Engineer: The target is a family 9 glycosyl transferase, possibly just one domain of it. The site spans several helices and their neighbouring loops, and the binder is an antibody Fv.

Target sequence: MLLIAPWCKKLINGKENPKNYPWWPELISLIDEPIIQVGVAGELQLVPDFRQNLSIAELTKLLSISRTWISCDSFFQHLAWDVGKPGIVLWSVSDPKIFGHPENTNLLKDRSCLAPNQFLWWEQTEHDKEKFVRPEQVIPHLR

Starting Fv: VH: EVQLVESGGGLVQPGGSLRLSCAASGYDSSRRGIHWVRQAPGKGLEWVARVNDEYGKESYNQKFKGRFTLSVDNSKNTAYLQMNSLRAEDTAVYYCARAMLLWWGQGTLVTVSS VL: DIQMTQSPSSLSASVGDRVTITCRSSQSISEGDRYILLHWYQQKPGKAPKLLIYTAMSLESGVPSRFSGSGSGTDFTLTISSLQPEDFATYFCSQSTKSGTTFGQGTKVEIK

Predicted structure:
């Protein structure tokens, strides 16, 4: 089974987090194995099995029994790295050299997509779906 | 339920060596991200090292500068901390921990004294 | 390395009091990502530390709702809204990066 952590935290100004991957439905349609979504209450549900507000202990247990995972740049990828479960991170405006872990598969479309100042508020950065890899570029890494 | 059990602590003279063990028991299929943290008597917490054996990655607090070495034996579900050239200031309870320091063992006491 | 400085080093309070403990980092840890790797722990004598709050504000499962965390940038706060007898303990903050974890020096909370 595959885990997805598809959504970053909501921004203070209510705008969409520019780190949220925009093609989850298309990506999921290309995946043939069972998927469990993890996240917090109120996030958009993408698959029938959505587990909300899990504790760190519950997330760690779920990671241990999963084959791999896909997430945006969120807390989830840091937890997964700490417990030693490799997976795929879908990057856009945040820099995987700063916030990522080289042991994961870090999919960044191009370094020109990166925000010019990595230490400012994401509320000032607009979501741009052209800054993400396409689902077809993700699938080869799930094999 | 998950249990982490440290062992190998004891009394040692300055300049001596000890190897600490961290054994995982119960449900625990992700033994690879293990931390060592120490606490001197009456003092605060001090991070020592982390091993992630799946990636072949080890990180050390620079304070220990090559005196401490991590290893893992996956066949025994056990991580080790090899401590060499021990000094009086290394006297502490040594904990192993994992999962972003959520799960902690009970600790093992190391006393470095003449 | 990021240094973590807690204040106060100790405090005494009565049951029912609102208690505030602060933790200051030598560098900003909240401005580059809204997921802060700053955590709060409770430690009772002779026991291992227990995680209370992760990522500055998220309450760990089973932790009473009187505990809360806040802060950003360099300044972070643990609050106990109504102190209980079982809250007598030492409290630590930590921060984690790819290179390791740094703890604050601790704050001892004593019940009057």

Analyst: Numbering runs sequentially along each chain, without an antibody scheme. Every structure and binding change here is a computational prediction, not an observation.

Engineer: What does VH p.Tyr55Asp do?

Analyst: It ranks worse than the starting design, our initial reference. In CDR-H2, Tyr55 lies against target Trp81, Gly84 and Glu103, while the mutant cannot be placed reliably. Aspartate probably gives up aromatic packing and brings a like charge near Glu103.

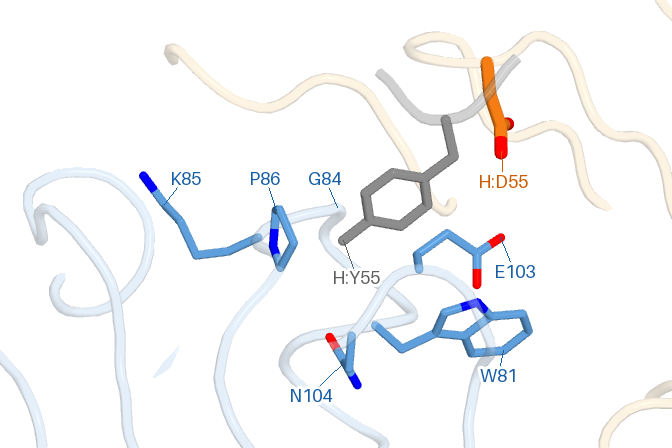
VH p.Tyr55Asp beside target Trp81, Gly84 and Glu103, with the old side chain gray, the new one orange and target residues blue. These views use one predicted model apiece and draw its polar contacts as dashes; only those that persist from model to model count as bonds in the text.

Engineer: And VH p.Ser30Thr + VL p.Glu60Pro?

Analyst: Predicted affinity falls. Ser30 in CDR-H1 has no stable contact, and Glu60 in CDR-L2 only grazes target Ser55, Ile56 and Ala57. The mutant's pose is uncertain, and such sparse contacts don't explain the loss.

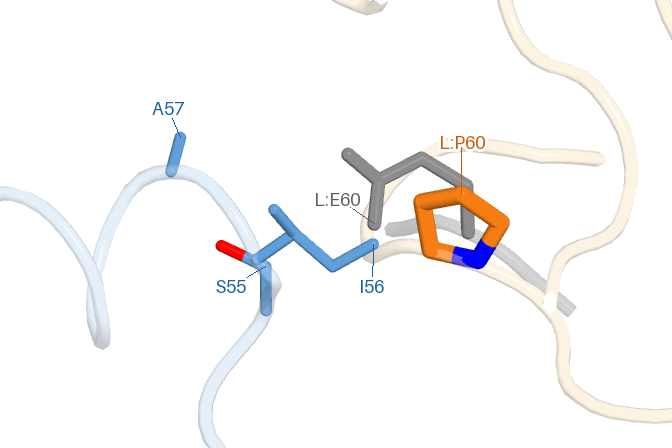
VL p.Glu60Pro, overlaid on the reference pose, near target Ser55, Ile56 and Ala57.

Engineer: What about VH p.Asn52Pro?

Analyst: That is expected to hurt. Asn52 in CDR-H2 hydrogen-bonds to the backbone of target Trp81, and no dependable pose emerges with proline. Proline's side chain cannot form that bond and may also distort the loop.

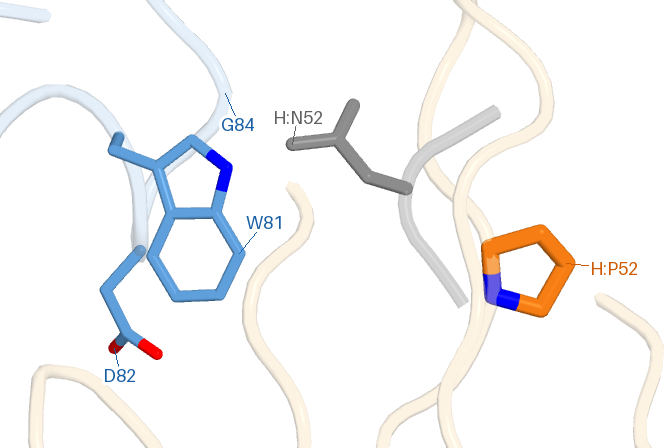
VH p.Asn52Pro near target Trp81 and Asp82.

Engineer: How does VH p.Ser29Ala + VL p.Glu60Met fare?

Analyst: It underperforms in silico, with no clear binding geometry. Ser29 in CDR-H1 makes no lasting contact and Glu60 is peripheral, so the contacts reveal neither the cause nor the mutation responsible.

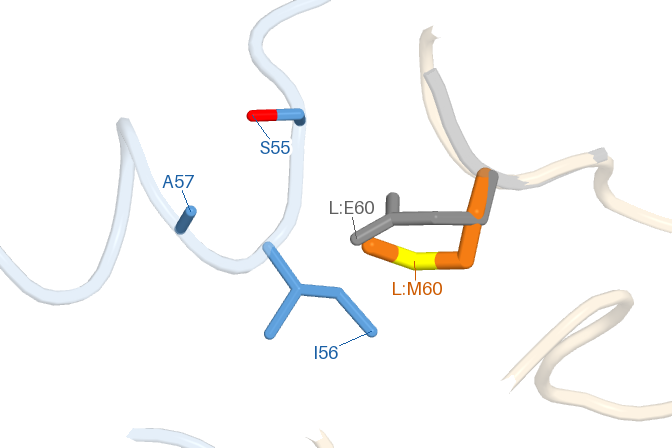
VL p.Glu60Met, overlaid on the reference pose, near target Ser55, Ile56 and Ala57.

Engineer: Take VH p.Gly33Arg + VH p.Ala99Pro.

Analyst: The pair is predicted to diminish binding. Gly33 in CDR-H1 and Ala99 in CDR-H3 both brush target Asp82 and Val83, and Ala99 also skims Ile56 and Thr60. The mutant's placement is unresolved. Arginine may crowd this spot, or proline may bend CDR-H3.

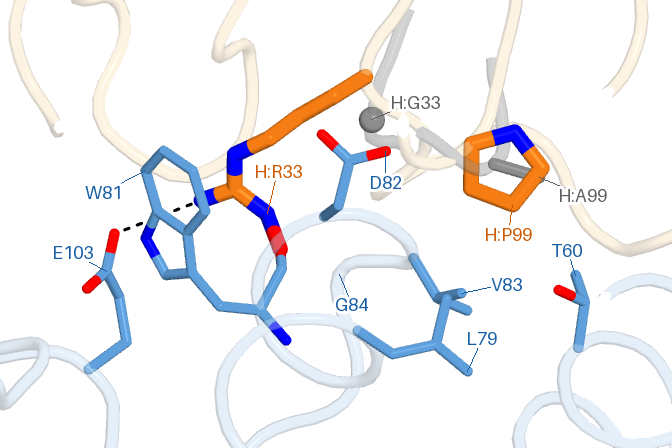
VH p.Gly33Arg + VH p.Ala99Pro around target Thr60, Asp82 and Val83.

Engineer: What happens with VL p.Lys98Ser?

Analyst: It ranks worse. Lys98 in CDR-L3 hydrogen-bonds to the backbone of target Lys97 and Gly100 and rests against His101. The serine mutant has no trustworthy pose, plausibly because a short side chain cannot reach those carbonyls.

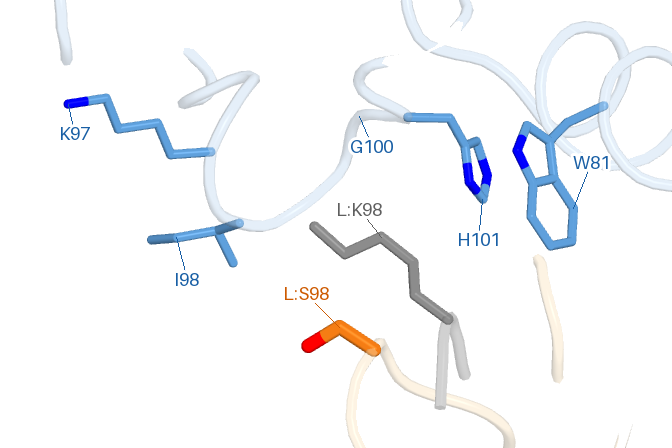
VL p.Lys98Ser near target Lys97, Gly100 and His101.

Engineer: And VL p.Glu60Ile + VL p.Lys98Asp?

Analyst: Predicted affinity drops, and the docking is uncertain. Aspartate lacks lysine's reach and cannot donate hydrogen bonds to carbonyls, which fits the serine result. Isoleucine at the lightly touching position 60 could contribute too.

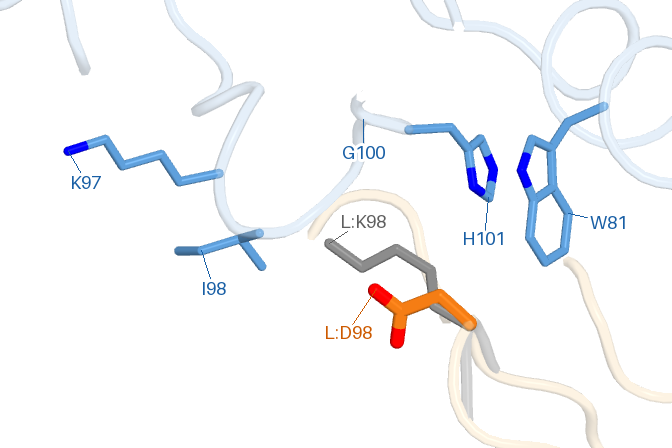
VL p.Lys98Asp, overlaid on the reference pose, near target Lys97, Gly100 and His101.

Engineer: What does VH p.Leu102Asp give?

Analyst: It is expected to hurt. Leu102 in CDR-H3 sits on target Ile56 and Ala57, a nonpolar helical patch. With aspartate the complex is poorly defined, and a charge probably suits that surface badly.

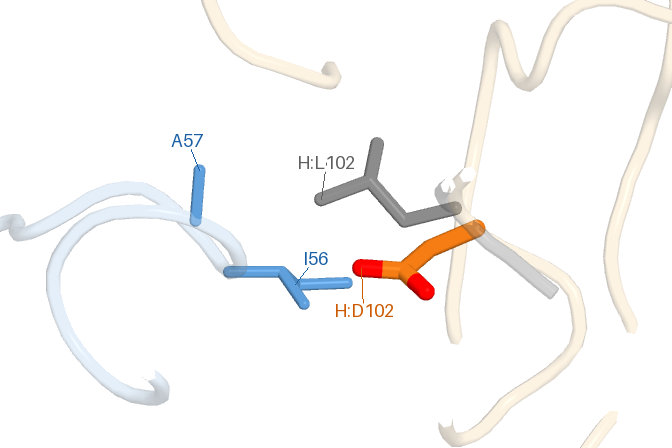
VH p.Leu102Asp, overlaid on the reference pose, beside target Ile56 and Ala57.

Engineer: And VH p.Leu102Ile?

Analyst: This mutant also underperforms in silico, with no reliable pose to replace leucine's packing. Isoleucine is similarly hydrophobic but branches nearer the backbone, so the position seems to need leucine's shape as well.

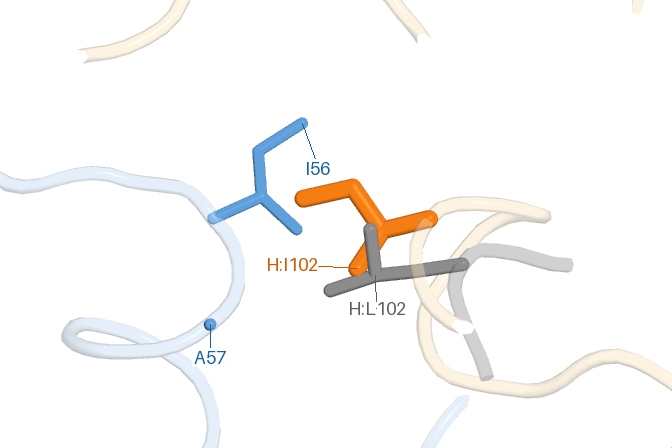
VH p.Leu102Ile beside target Ile56 and Ala57.

Engineer: How about VH p.Met100Asn?

Analyst: It is predicted to diminish binding. Met100 in CDR-H3 nestles against target Phe75, Leu79 and Asp82, and its backbone hydrogen-bonds to Asp82. The mutant's contacts cannot be assigned. Asparagine could keep the backbone bond in principle, so lost nonpolar packing is the likelier cause.

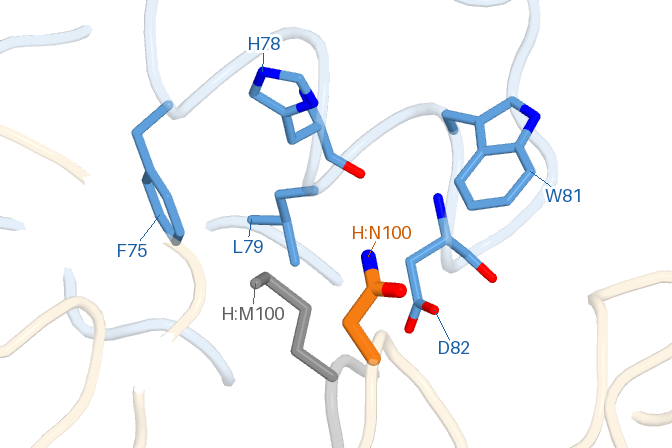
VH p.Met100Asn, overlaid on the reference pose, near target Phe75, Leu79 and Asp82.

Engineer: What does VL p.Glu31Asn do?

Analyst: Predicted affinity rises, and this mutant becomes the reference. In CDR-L1, Glu31 touches target Phe119, whereas Asn31 lies against Phe99 and Trp122. A shorter, neutral amide may settle more easily among aromatic rings than a carboxylate.

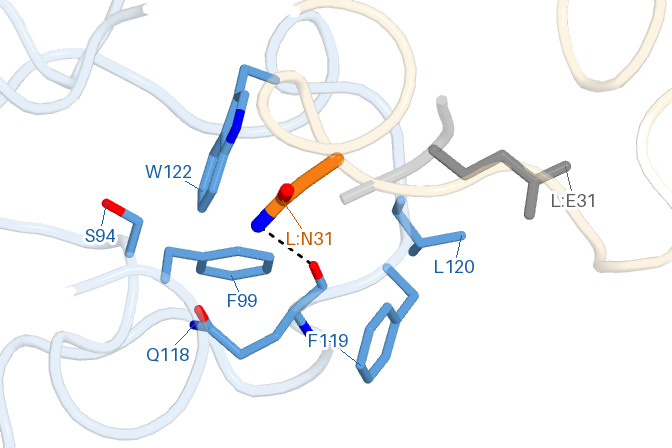
VL p.Glu31Asn among target Phe99, Phe119 and Trp122.

Engineer: And VH p.Gly33Leu + VH p.Tyr55Met?

Analyst: That ranks far worse and yields no credible pose. Leucine adds bulk where Gly33 just meets target Asp82, while methionine removes the ring covering Trp81, Gly84 and Glu103. Both changes echo earlier losses, but their shares cannot be separated.

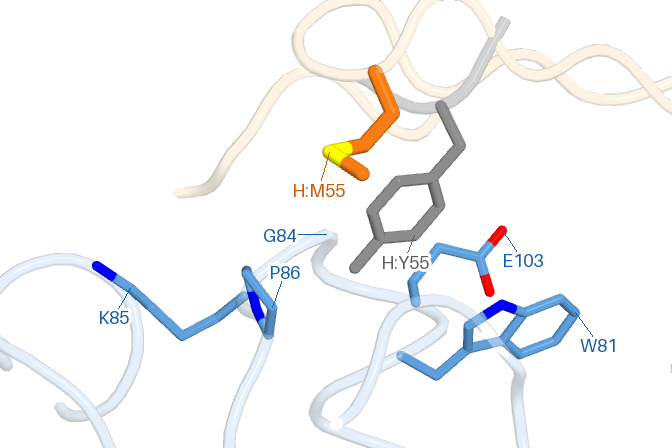
VH p.Tyr55Met near target Trp81, Gly84 and Glu103.

Engineer: What about VH p.Ala99Ser?

Analyst: It ranks about level with the reference, so alanine stays. Ala99 lightly touches target Ile56, Thr60, Asp82 and Val83, while Ser99 hydrogen-bonds to Asp82 through its own backbone. An added hydrogen bond need not improve a prediction.

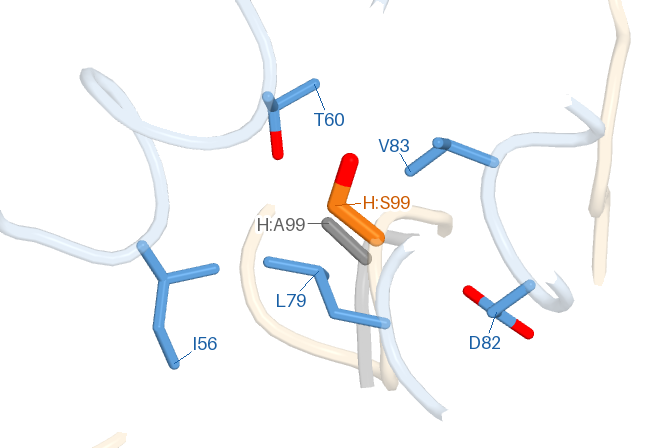
VH p.Ala99Ser near target Thr60, Asp82 and Val83.

Engineer: How does VL p.Ile36Met compare?

Analyst: It outperforms the reference in silico and replaces it. Ile36 in CDR-L1 grazes target Lys19, and Met36 has no persistent contact. Elsewhere, VH Arg50 gains a hydrogen bond to the backbone of target Trp81. VH Asn52 loses one to the Asp82 backbone, VH Glu54 leaves Gly84, and VH Lys57 loses its salt bridge with Glu103. These shifts don't clearly explain the gain, which may be indirect.

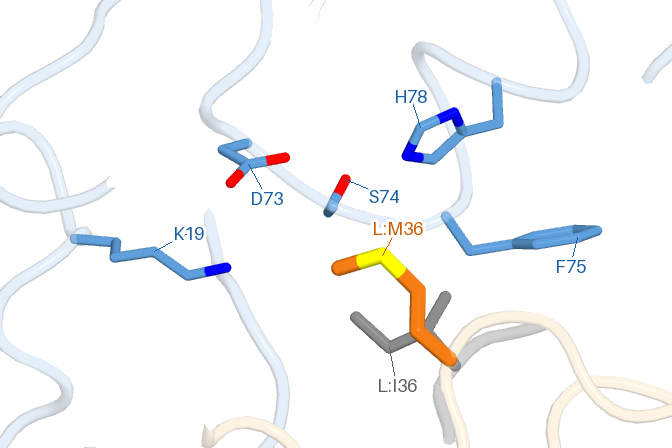
VL p.Ile36Met near target Lys19, Phe75 and His78.

Engineer: And VH p.Arg31Val + VL p.Tyr35Phe?

Analyst: Together they are predicted to boost binding greatly, and both are kept. Position 31 in CDR-H1 has no stable contact before or after. Tyr35 in CDR-L1 has none either, but Phe35 packs against target Ser74, Phe75 and His78. VH Arg98 now reaches Val83 and VH Met100 reaches His78, while VH Arg50 loses a salt bridge with Asp82. Shedding the hydroxyl may let the ring tuck in, though neither mutation is tested alone.

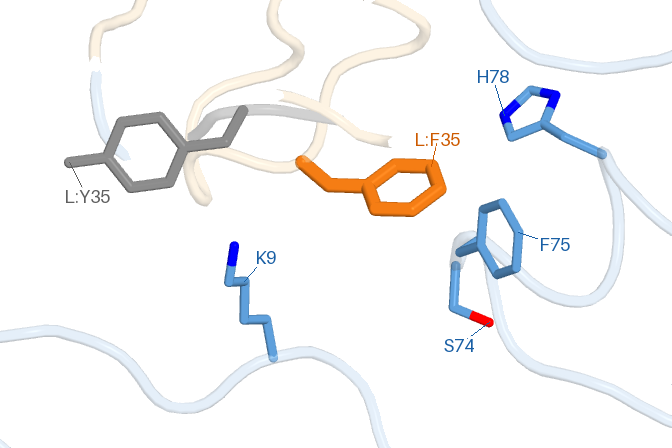
VL p.Tyr35Phe beside target Ser74, Phe75 and His78.

Engineer: Which design is best overall?

Analyst: The one carrying VH p.Arg31Val + VL p.Glu31Asn + VL p.Tyr35Phe + VL p.Ile36Met. It ranks far better than the start, and its interface is modelled with confidence.

Final Fv: VH: EVQLVESGGGLVQPGGSLRLSCAASGYDSSVRGIHWVRQAPGKGLEWVARVNDEYGKESYNQKFKGRFTLSVDNSKNTAYLQMNSLRAEDTAVYYCARAMLLWWGQGTLVTVSS VL: DIQMTQSPSSLSASVGDRVTITCRSSQSISNGDRFMLLHWYQQKPGKAPKLLIYTAMSLESGVPSRFSGSGSGTDFTLTISSLQPEDFATYFCSQSTKSGTTFGQGTKVEIK

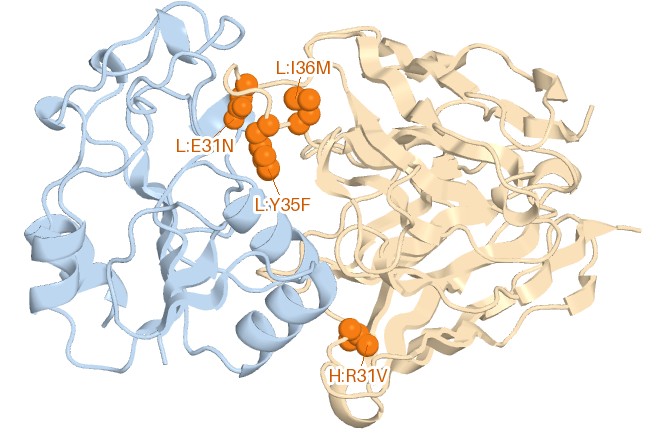
The final complex, with the target pale blue, the binder pale orange and side chains that differ from the start as orange spheres.

Engineer: So what does this target want from a binder?

Analyst: The predictions favor nonpolar side chains of the right shape on its helices. VH Met100 and VL Phe35 cover target Phe75 and His78, while VH Leu102 and Trp103 cover the patch formed by Ile56, Ala57 and Thr60.

Around that core, they favor hydrogen-bond donors: VH His35 and Arg50 at target Asp82, and the long VL Lys98 at the backbone of Lys97 and Gly100. In CDR-L1, neutral Asn31 suits target Phe99, while Asp33 and Arg34 pair with target Lys19 and Glu123.

They disfavor charge or altered branching at VH 102, a short polar residue at VH 100, and shortening VL Lys98. Replacing VH Asn52 or Tyr55 also ranks worse where tried, although neither is among the final design's main contacts. Bulk at VH 33, proline at VH 99 and changes at VL 60 are only suspects, because each appears solely alongside another mutation.